The binder, a nanobody, covered a patch of strands and loops and the edge of a helix on 8-oxo-dGTP diphosphatase from Spirochaetota.

Target sequence: MRSMRVVAAVIIKDGRIFAAQRNAFGPLAGKWEFPGGKIKEGESPVCALKREIREELGIEIEVHSPFLTVDHSYPTFDITLESYRCSLTEGTITLNEHLSCGWFSLEELERLDWAAADLPIVSHLGRELG

Starting nanobody: QVQLVESGGGSVQAGGSLRLSCAASGSISSFNLLAWFRQAPGKGREGVAVIISRSSVMDAVKGRFTISQDNAKNTLYLQMNSLKPEDTAMYYCAAGTRRLFPGVGDPYPPWKYWGQGTQVTVSS

In silico complex, binder last:
């Protein structure tokens, strides 16, 4: 079974969690996600995550620790989503690829229309922070 | 309160070009989300090109389509080059205002305004 390795950032600031809305393309169009992307060949997960966040949001992050790894099957592909606890270190958010974003409380996060692979991360946050 | 009207559609041979225009009744610069969508017969509506802080297009049209805006003319454009039969669809422009930090219980779609569409037909 072929699975994409994807990293994602769980960025927490002042008790609120960052989430972003995917662009208008493809089967996950407009779904909410924890931002990140594919790991390139020869790239560490930490380097991939910093690169993706810089490219997508124009900010720098510190990657602290693994949070949750999710294996998920979509109709046309499989994903291994490796999420990490992160903090914002530098910059002002610019949406280069996402339609929208925000800093959400746990209650607010639960109302977003999440990509399916990201739902276990939301549930885990509820157990950790609730 | 804002009307969007598409024009520039029509029939063209494969390999040809068309430029779609979307005229707005209100200031287009007041929106921070601008896009073109399309809907082919028997398919759902899909995003084709979007302007956020940068422009982007769907993979199937990369290198062929370009989205742009002219705030002075209050118009959104879609330049479509090297057209293929699979590009045949009704094309819609859309506009919205995203909030960088949306409030609780604000799950509205970001696309508040839609045009009526303009047909593009590409013959082989």
């Amino acid at each position: 079974m072929r699975s994409m390795r994807v990293v994602a950032a769980v960025i927490i600031k002042d008790g609120r969690i960052f989430a972003a809305q995917r662009n208008a393309f493809g089967p996950l169009a407009g779904k909410w996600e924890f931002p990140g992307g594919k790991i390139k060949e020869g790239e560490s997960p930490v380097c991939a995550l910093k690169r993706e966040i810089r490219e997508e949001l124009g900010i720098e992050i510190e990657v602290h620790s693994p949070f949750l790894t999710v294996d998920h099957s979509y109709p046309t592909f499989d994903i291994t989503l490796e999420s990490y606890r992160c903090s914002l270190t530098e910059g002002t958010i610019t949406l280069n690829e996402h339609l929208s974003c925000g800093w959400f409380s746990l209650e607010e996060l639960e109302r977003l229309d999440w990509a399916a692979a990201d739902l276990p991360i939301v549930s885990h946050l509820g157990r950790e922070l609730g | 309160q804002v009307q969007l009207v598409e024009s520039g559609g029509g029939s063209v041979q494969a390999g040809g070009s068309l430029r779609l225009s979307c005229a707005a009744s209100g200031s287009i610069s007041s929106f921070n989300l601008l896009a073109w969508f399309r809907q082919a017969p028997g398919k759902g509506r899909e995003g084709v090109a979007v302007i956020i802080s940068r422009s982007s297009v769907m993979d199937a049209v990369k290198g062929r389509f370009t989205i742009s805006q002219d705030n002075a003319k209050n118009t959104l454009y879609l330049q479509m080059n090297s057209l293929k039969p699979e590009d045949t669809a009704m094309y819609y422009c859309a506009a919205g205002t995203r909030r960088l930090f949306p409030g609780v219980g604000d799950p509205y779609p970001p696309w508040k305004y839609w045009g009526q569409g303009t047909q593009v037909t590409v013959s082989s």

The nanobody's framework and CDR2 met the target loop bearing Ala24 and Phe25. CDR2 also reached target Leu95 to Glu97, while CDR3 followed the target strand from Leu99 to Phe104. Numbering is sequential along each chain rather than by antibody convention, and residues are the binder's unless assigned to the target. All structures, and the consequences of every mutation, were predicted computationally rather than measured.

## Mutant 1

Serine in place of Ile52 and phenylalanine in place of Arg98 ranked far lower than the starting design, the first incumbent. Ile52 had rested against target Glu97, and Arg98 against target Leu95, Leu99 and Ser100. No reliable pose emerged to show which change mattered.

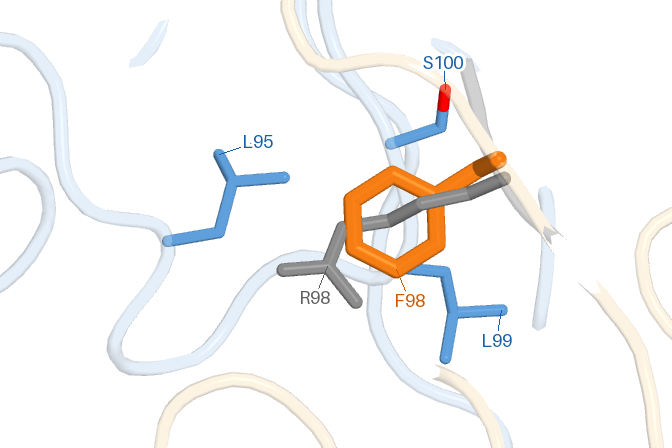
Phenylalanine (orange, new) in place of Arg98 (gray, old), with target Leu95, Leu99 and Ser100 (blue). Dashes in these pictures mark polar contacts in a single prediction; the text follows the consensus of the predictions, so the two can differ.

## Mutant 2

Asparagine in place of Ser53, tyrosine in place of Phe101 and alanine in place of both Arg98 and Val104 were expected to reduce affinity. Ser53 had hydrogen-bonded to target Leu95 and Asn96, and Phe101 had met target Trp103. The pose was uncertain, but the alanines may have sacrificed packing around target Leu95 and Glu108.

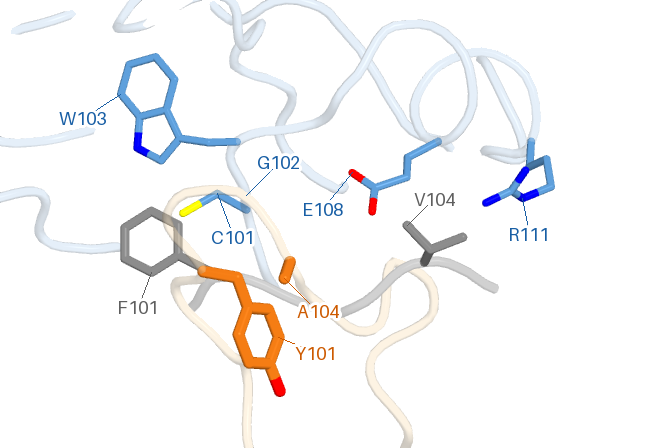
Tyrosine in place of Phe101 and alanine in place of Val104, with target Trp103 and Glu108.

## Mutant 3

With aspartate in place of Ser56 and glutamate in place of Pro110, the modelled interface deteriorated sharply. Ser56 had only grazed the target, whereas Pro110 had covered target Leu99, plausibly a poor neighbor for a carboxylate. The mutant could not be placed reliably.

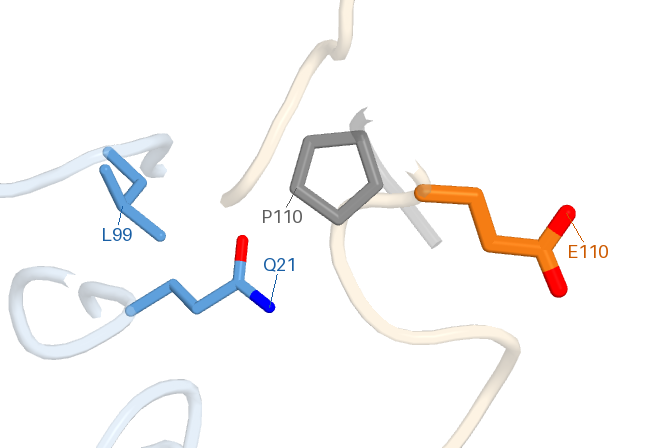
Glutamate in place of Pro110, with target Gln21 and Leu99.

## Mutant 4

Glycine in place of Ser56 ranked far lower. The serine's faint contacts with target Asn23 and Phe25 did not explain this. Added flexibility may have unsettled CDR2, though no dependable pose was available.

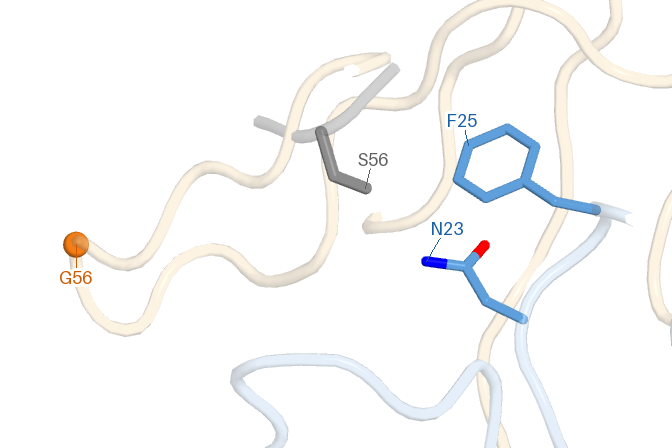
Glycine in place of Ser56, with target Asn23 and Phe25.

## Mutant 5

Arginine in place of Gly105 was expected to reduce affinity greatly. The glycine had made no consistent target contact and the new pose was uncertain, so contacts offered no explanation. The loop may not have accommodated a bulky, charged residue.

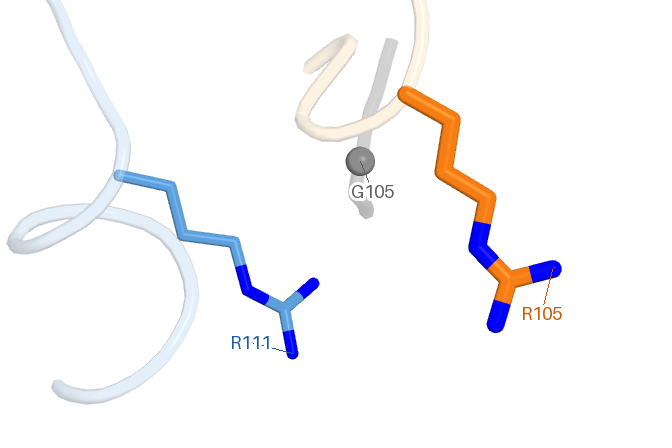
Arginine in place of Gly105, with target Arg111.

## Mutant 6

Tyrosine in place of Val57 and phenylalanine in place of Trp111 ranked higher, giving a new incumbent. Position 57 still only brushed target Phe25, and the smaller ring at 111 still lay against target Leu99. These unchanged contacts left the gain unexplained.

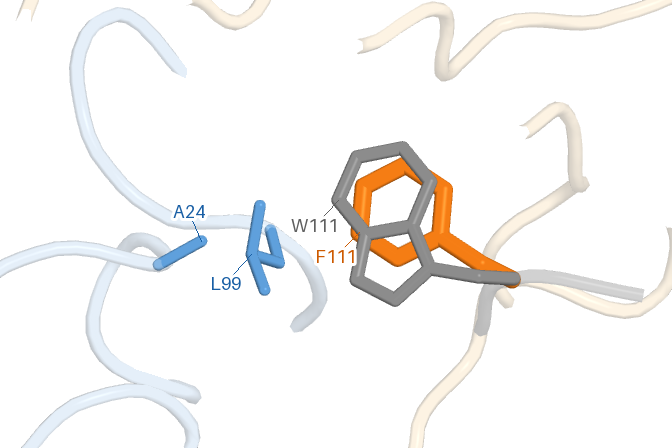
Phenylalanine in place of Trp111, with target Ala24 and Leu99.

## Mutant 7

The mutant with serine in place of Ile52 and leucine in place of Arg99 was expected to be a weaker binder than the incumbent. Ile52 had contacted target Leu95, Glu97, His98 and Leu99, whereas serine scarcely reached the first of these. Ser56 also lost its hydrogen bond to target Asn23. The new leucine kept a backbone bond to target Ser100 and added one to target Cys101, making lost bulk at 52 the likelier cause.

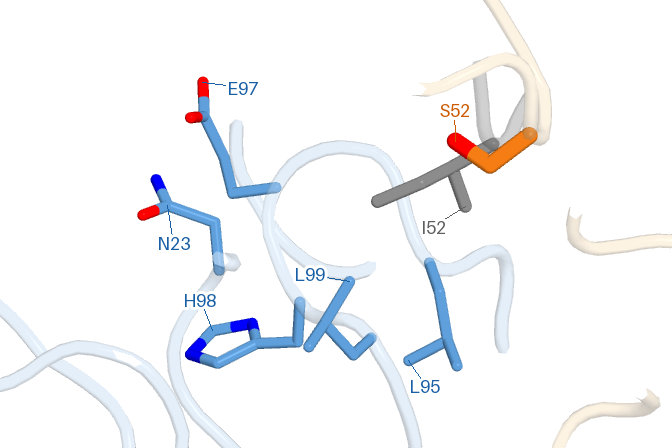
Serine in place of Ile52, with target Leu95, Glu97, His98 and Leu99.

## Mutant 8

Threonine in place of Leu33 and aspartate in place of Leu100 ranked much lower. Leu33 had leaned on target Leu99, and Leu100 on target Leu95 and Cys101. Polar replacements probably suited this hydrophobic surface poorly, although their placement was uncertain.

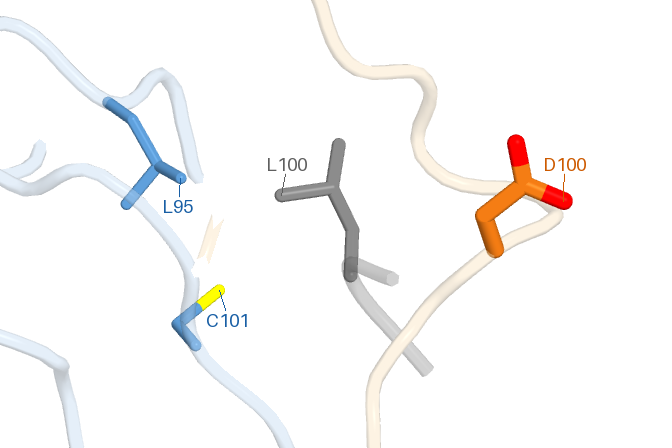
Aspartate in place of Leu100, with target Leu95 and Cys101.

## Mutant 9

With phenylalanine in place of Tyr108 and glycine in place of Phe111, the modelled interface deteriorated severely. Tyr108 had lacked a steady partner, but Phe111 had covered target Leu99. Removing that ring was the more plausible cause, though no trustworthy pose resulted.

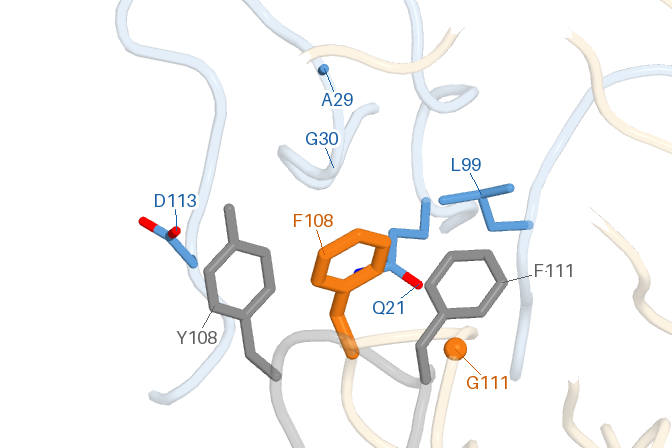
Phenylalanine in place of Tyr108 and glycine in place of Phe111, with target Gln21 and Leu99.

## Mutant 10

Asparagine in place of Ser53, now alone, was expected to enhance affinity and was carried forward. Like serine, it hydrogen-bonded to target Asn96 and the backbone of target Leu95, perhaps with better geometry. The gain came despite Arg98 losing its packing against target Leu99, and Leu100 against target Leu95.

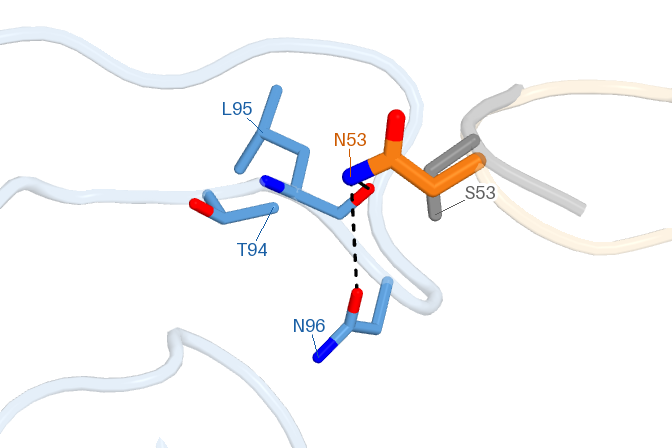
Asparagine in place of Ser53, with target Leu95 and Asn96.

## Mutant 11

Lysine in place of Arg98, tyrosine in place of Phe101, serine in place of Gly103 and leucine in place of Pro107 together ranked higher, and all were retained. Phe101 had met target Phe104 and Glu108; tyrosine lay against target Trp32, Ser100 and Phe104. Its backbone and that of Arg99 now bonded to the backbone of target Cys101. Leu107 also reached target Trp32, where proline had only skimmed the surface. Lys98 kept target Leu95 but lost target Ser100, and Ser103 made little contact. Backbone pairing and aromatic burial may both have contributed.

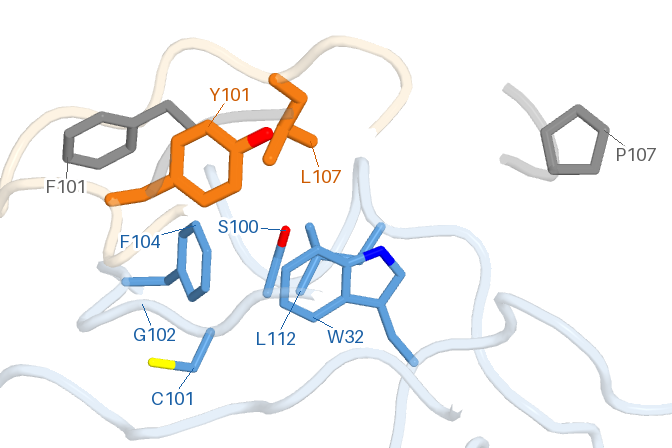
Tyrosine in place of Phe101 and leucine in place of Pro107, with target Trp32 and Phe104.

## Mutant 12

Valine in place of Tyr57 and glycine in place of Ser103, both reversions, ranked far lower. Tyr57 had merely grazed target Phe25, and Ser103 target Arg16 and Glu108. Such light contacts did not account for the drop, and the new pose was unreliable.

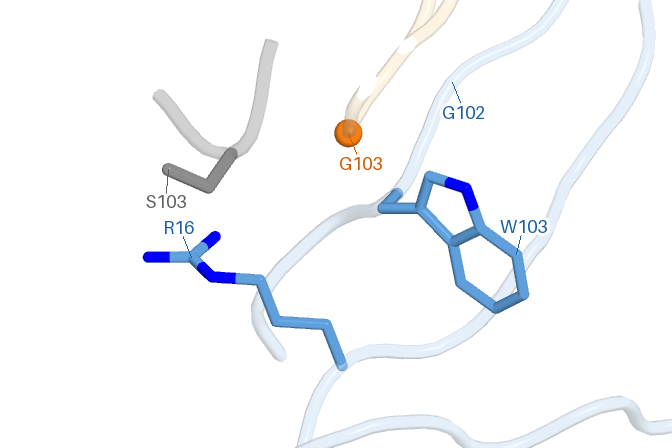
Glycine in place of Ser103, with target Arg16 and Trp103.

## Mutant 13

With tyrosine in place of both Pro102 and Val104, the modelled interface improved, and this mutant became the incumbent. Both old residues had made only marginal contact. Tyr102 rested on target Trp103 and Tyr104 on target Glu108, Arg111 and Leu112, while their backbones hydrogen-bonded to target Arg16 and Glu108, respectively. The larger rings probably helped by covering more surface, although CDR2 also gained packing on target Asn96 and Glu97.

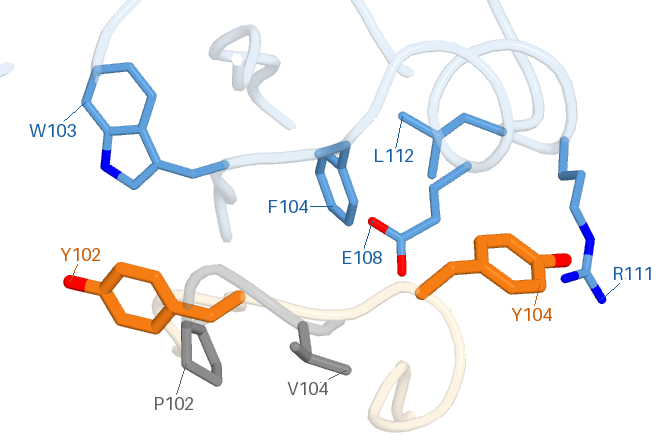
Tyrosine in place of Pro102 and Val104, with target Trp103, Glu108, Arg111 and Leu112.

## Mutant 14

Serine in place of Met58 ranked about level with the incumbent and was not adopted. It still contacted target Phe25, suggesting that a long side chain was unnecessary, although Asn53 and Arg54 lost some contacts.

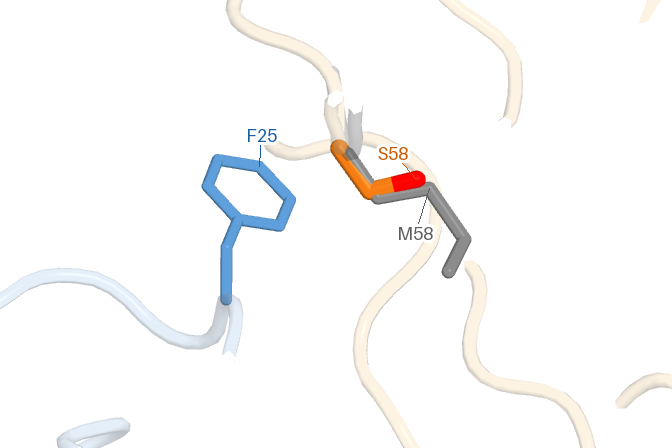
Serine in place of Met58, with target Phe25.

## Mutant 15

Leucine in place of Val50 and lysine in place of Tyr101 were expected to give a much weaker binder. Lysine preserved backbone bonds to target Cys101 and Trp103 but lost the ring's packing on target Trp32, Ser100 and Phe104. Leu50 kept target Phe25, while both it and Ser56 lost contacts with target Asn23. Either mutation could have been responsible.

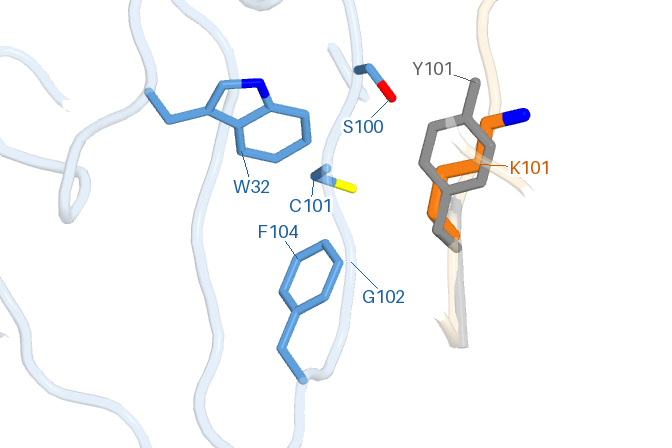
Lysine in place of Tyr101, with target Trp32, Ser100 and Phe104.

## Mutant 16

Tyrosine in place of Lys98 and glutamine in place of Pro110 ranked far lower. Tyrosine stayed against target Leu95 but lacked lysine's hydrogen bond to its backbone. Glutamine traded packing on target Leu99 for a hydrogen bond to target Gln21, and Leu33 also left that leucine. As in mutant 3, uncovering it may have been costly.

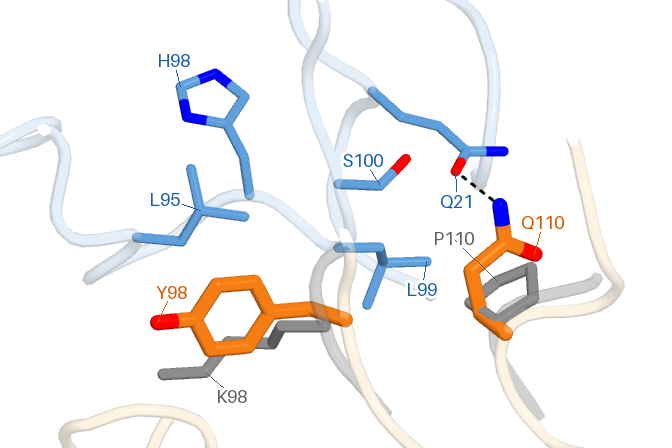
Tyrosine in place of Lys98 and glutamine in place of Pro110, with target Gln21, Leu95 and Leu99.

## Mutant 17

Glycine in place of Arg54, glutamine in place of Met58, isoleucine in place of Leu100 and glycine in place of Ser103 left predicted affinity essentially unchanged, so the incumbent stayed. Arg54's salt bridge to target Glu97 disappeared, while Gln58 kept target Phe25 and Ile100 gained target Ile93. Position 103 exchanged a hydrogen bond to target Glu108 for a backbone bond to target Trp103. Gains and losses may have cancelled.

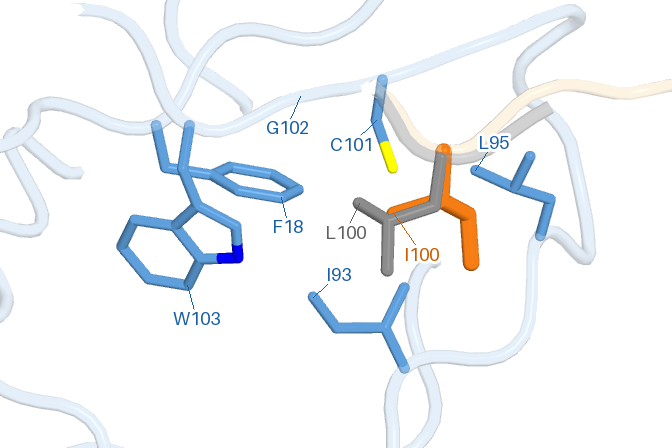
Isoleucine in place of Leu100, with target Ile93 and Cys101.

## What the predictions favored

Mutant 13 was the best design overall and ranked far higher than the start.

Final nanobody: QVQLVESGGGSVQAGGSLRLSCAASGSISSFNLLAWFRQAPGKGREGVAVIINRSSYMDAVKGRFTISQDNAKNTLYLQMNSLKPEDTAMYYCAAGTKRLYYSYGDLYPPFKYWGQGTQVTVSS

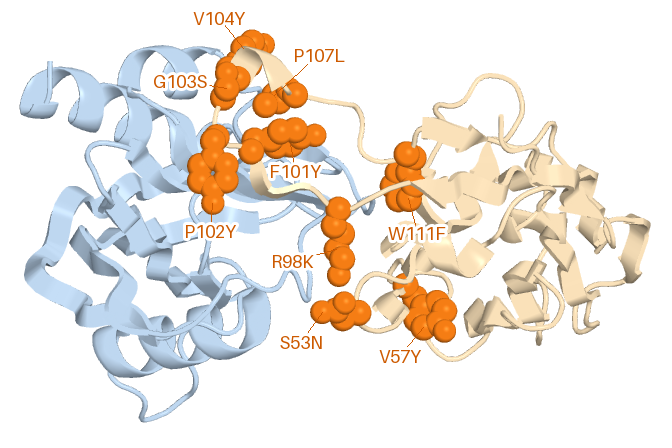
The final complex, with the target pale blue, the binder pale orange and side chains that differ from the start as orange spheres.

The predictions favored nonpolar cover for target Leu99, supplied by Leu33, Pro110 and Phe111, and an aliphatic residue at 100 against target Cys101. CDR3 paired with the target strand through its backbone at 99 and 101. Tyr101 and Leu107 covered target Trp32 and Phe104, and tyrosines at 102 and 104 reached target Trp103 and the helix, although these gains arose only in combinations.

Around target Leu95 to Glu97, the preferred designs had a bulky aliphatic residue at 52, asparagine at 53 and a long, flexible hydrogen-bond donor at 98. Positions 54 and 58 appeared tolerant. The predictions argued against glycine at 56, arginine at 105 and the joint reversion of 57 and 103. They also disfavored combinations that stripped bulk from 52 or 111, put a ring at 98, removed the ring at 101, or placed polar side chains at 33, 100 or 110.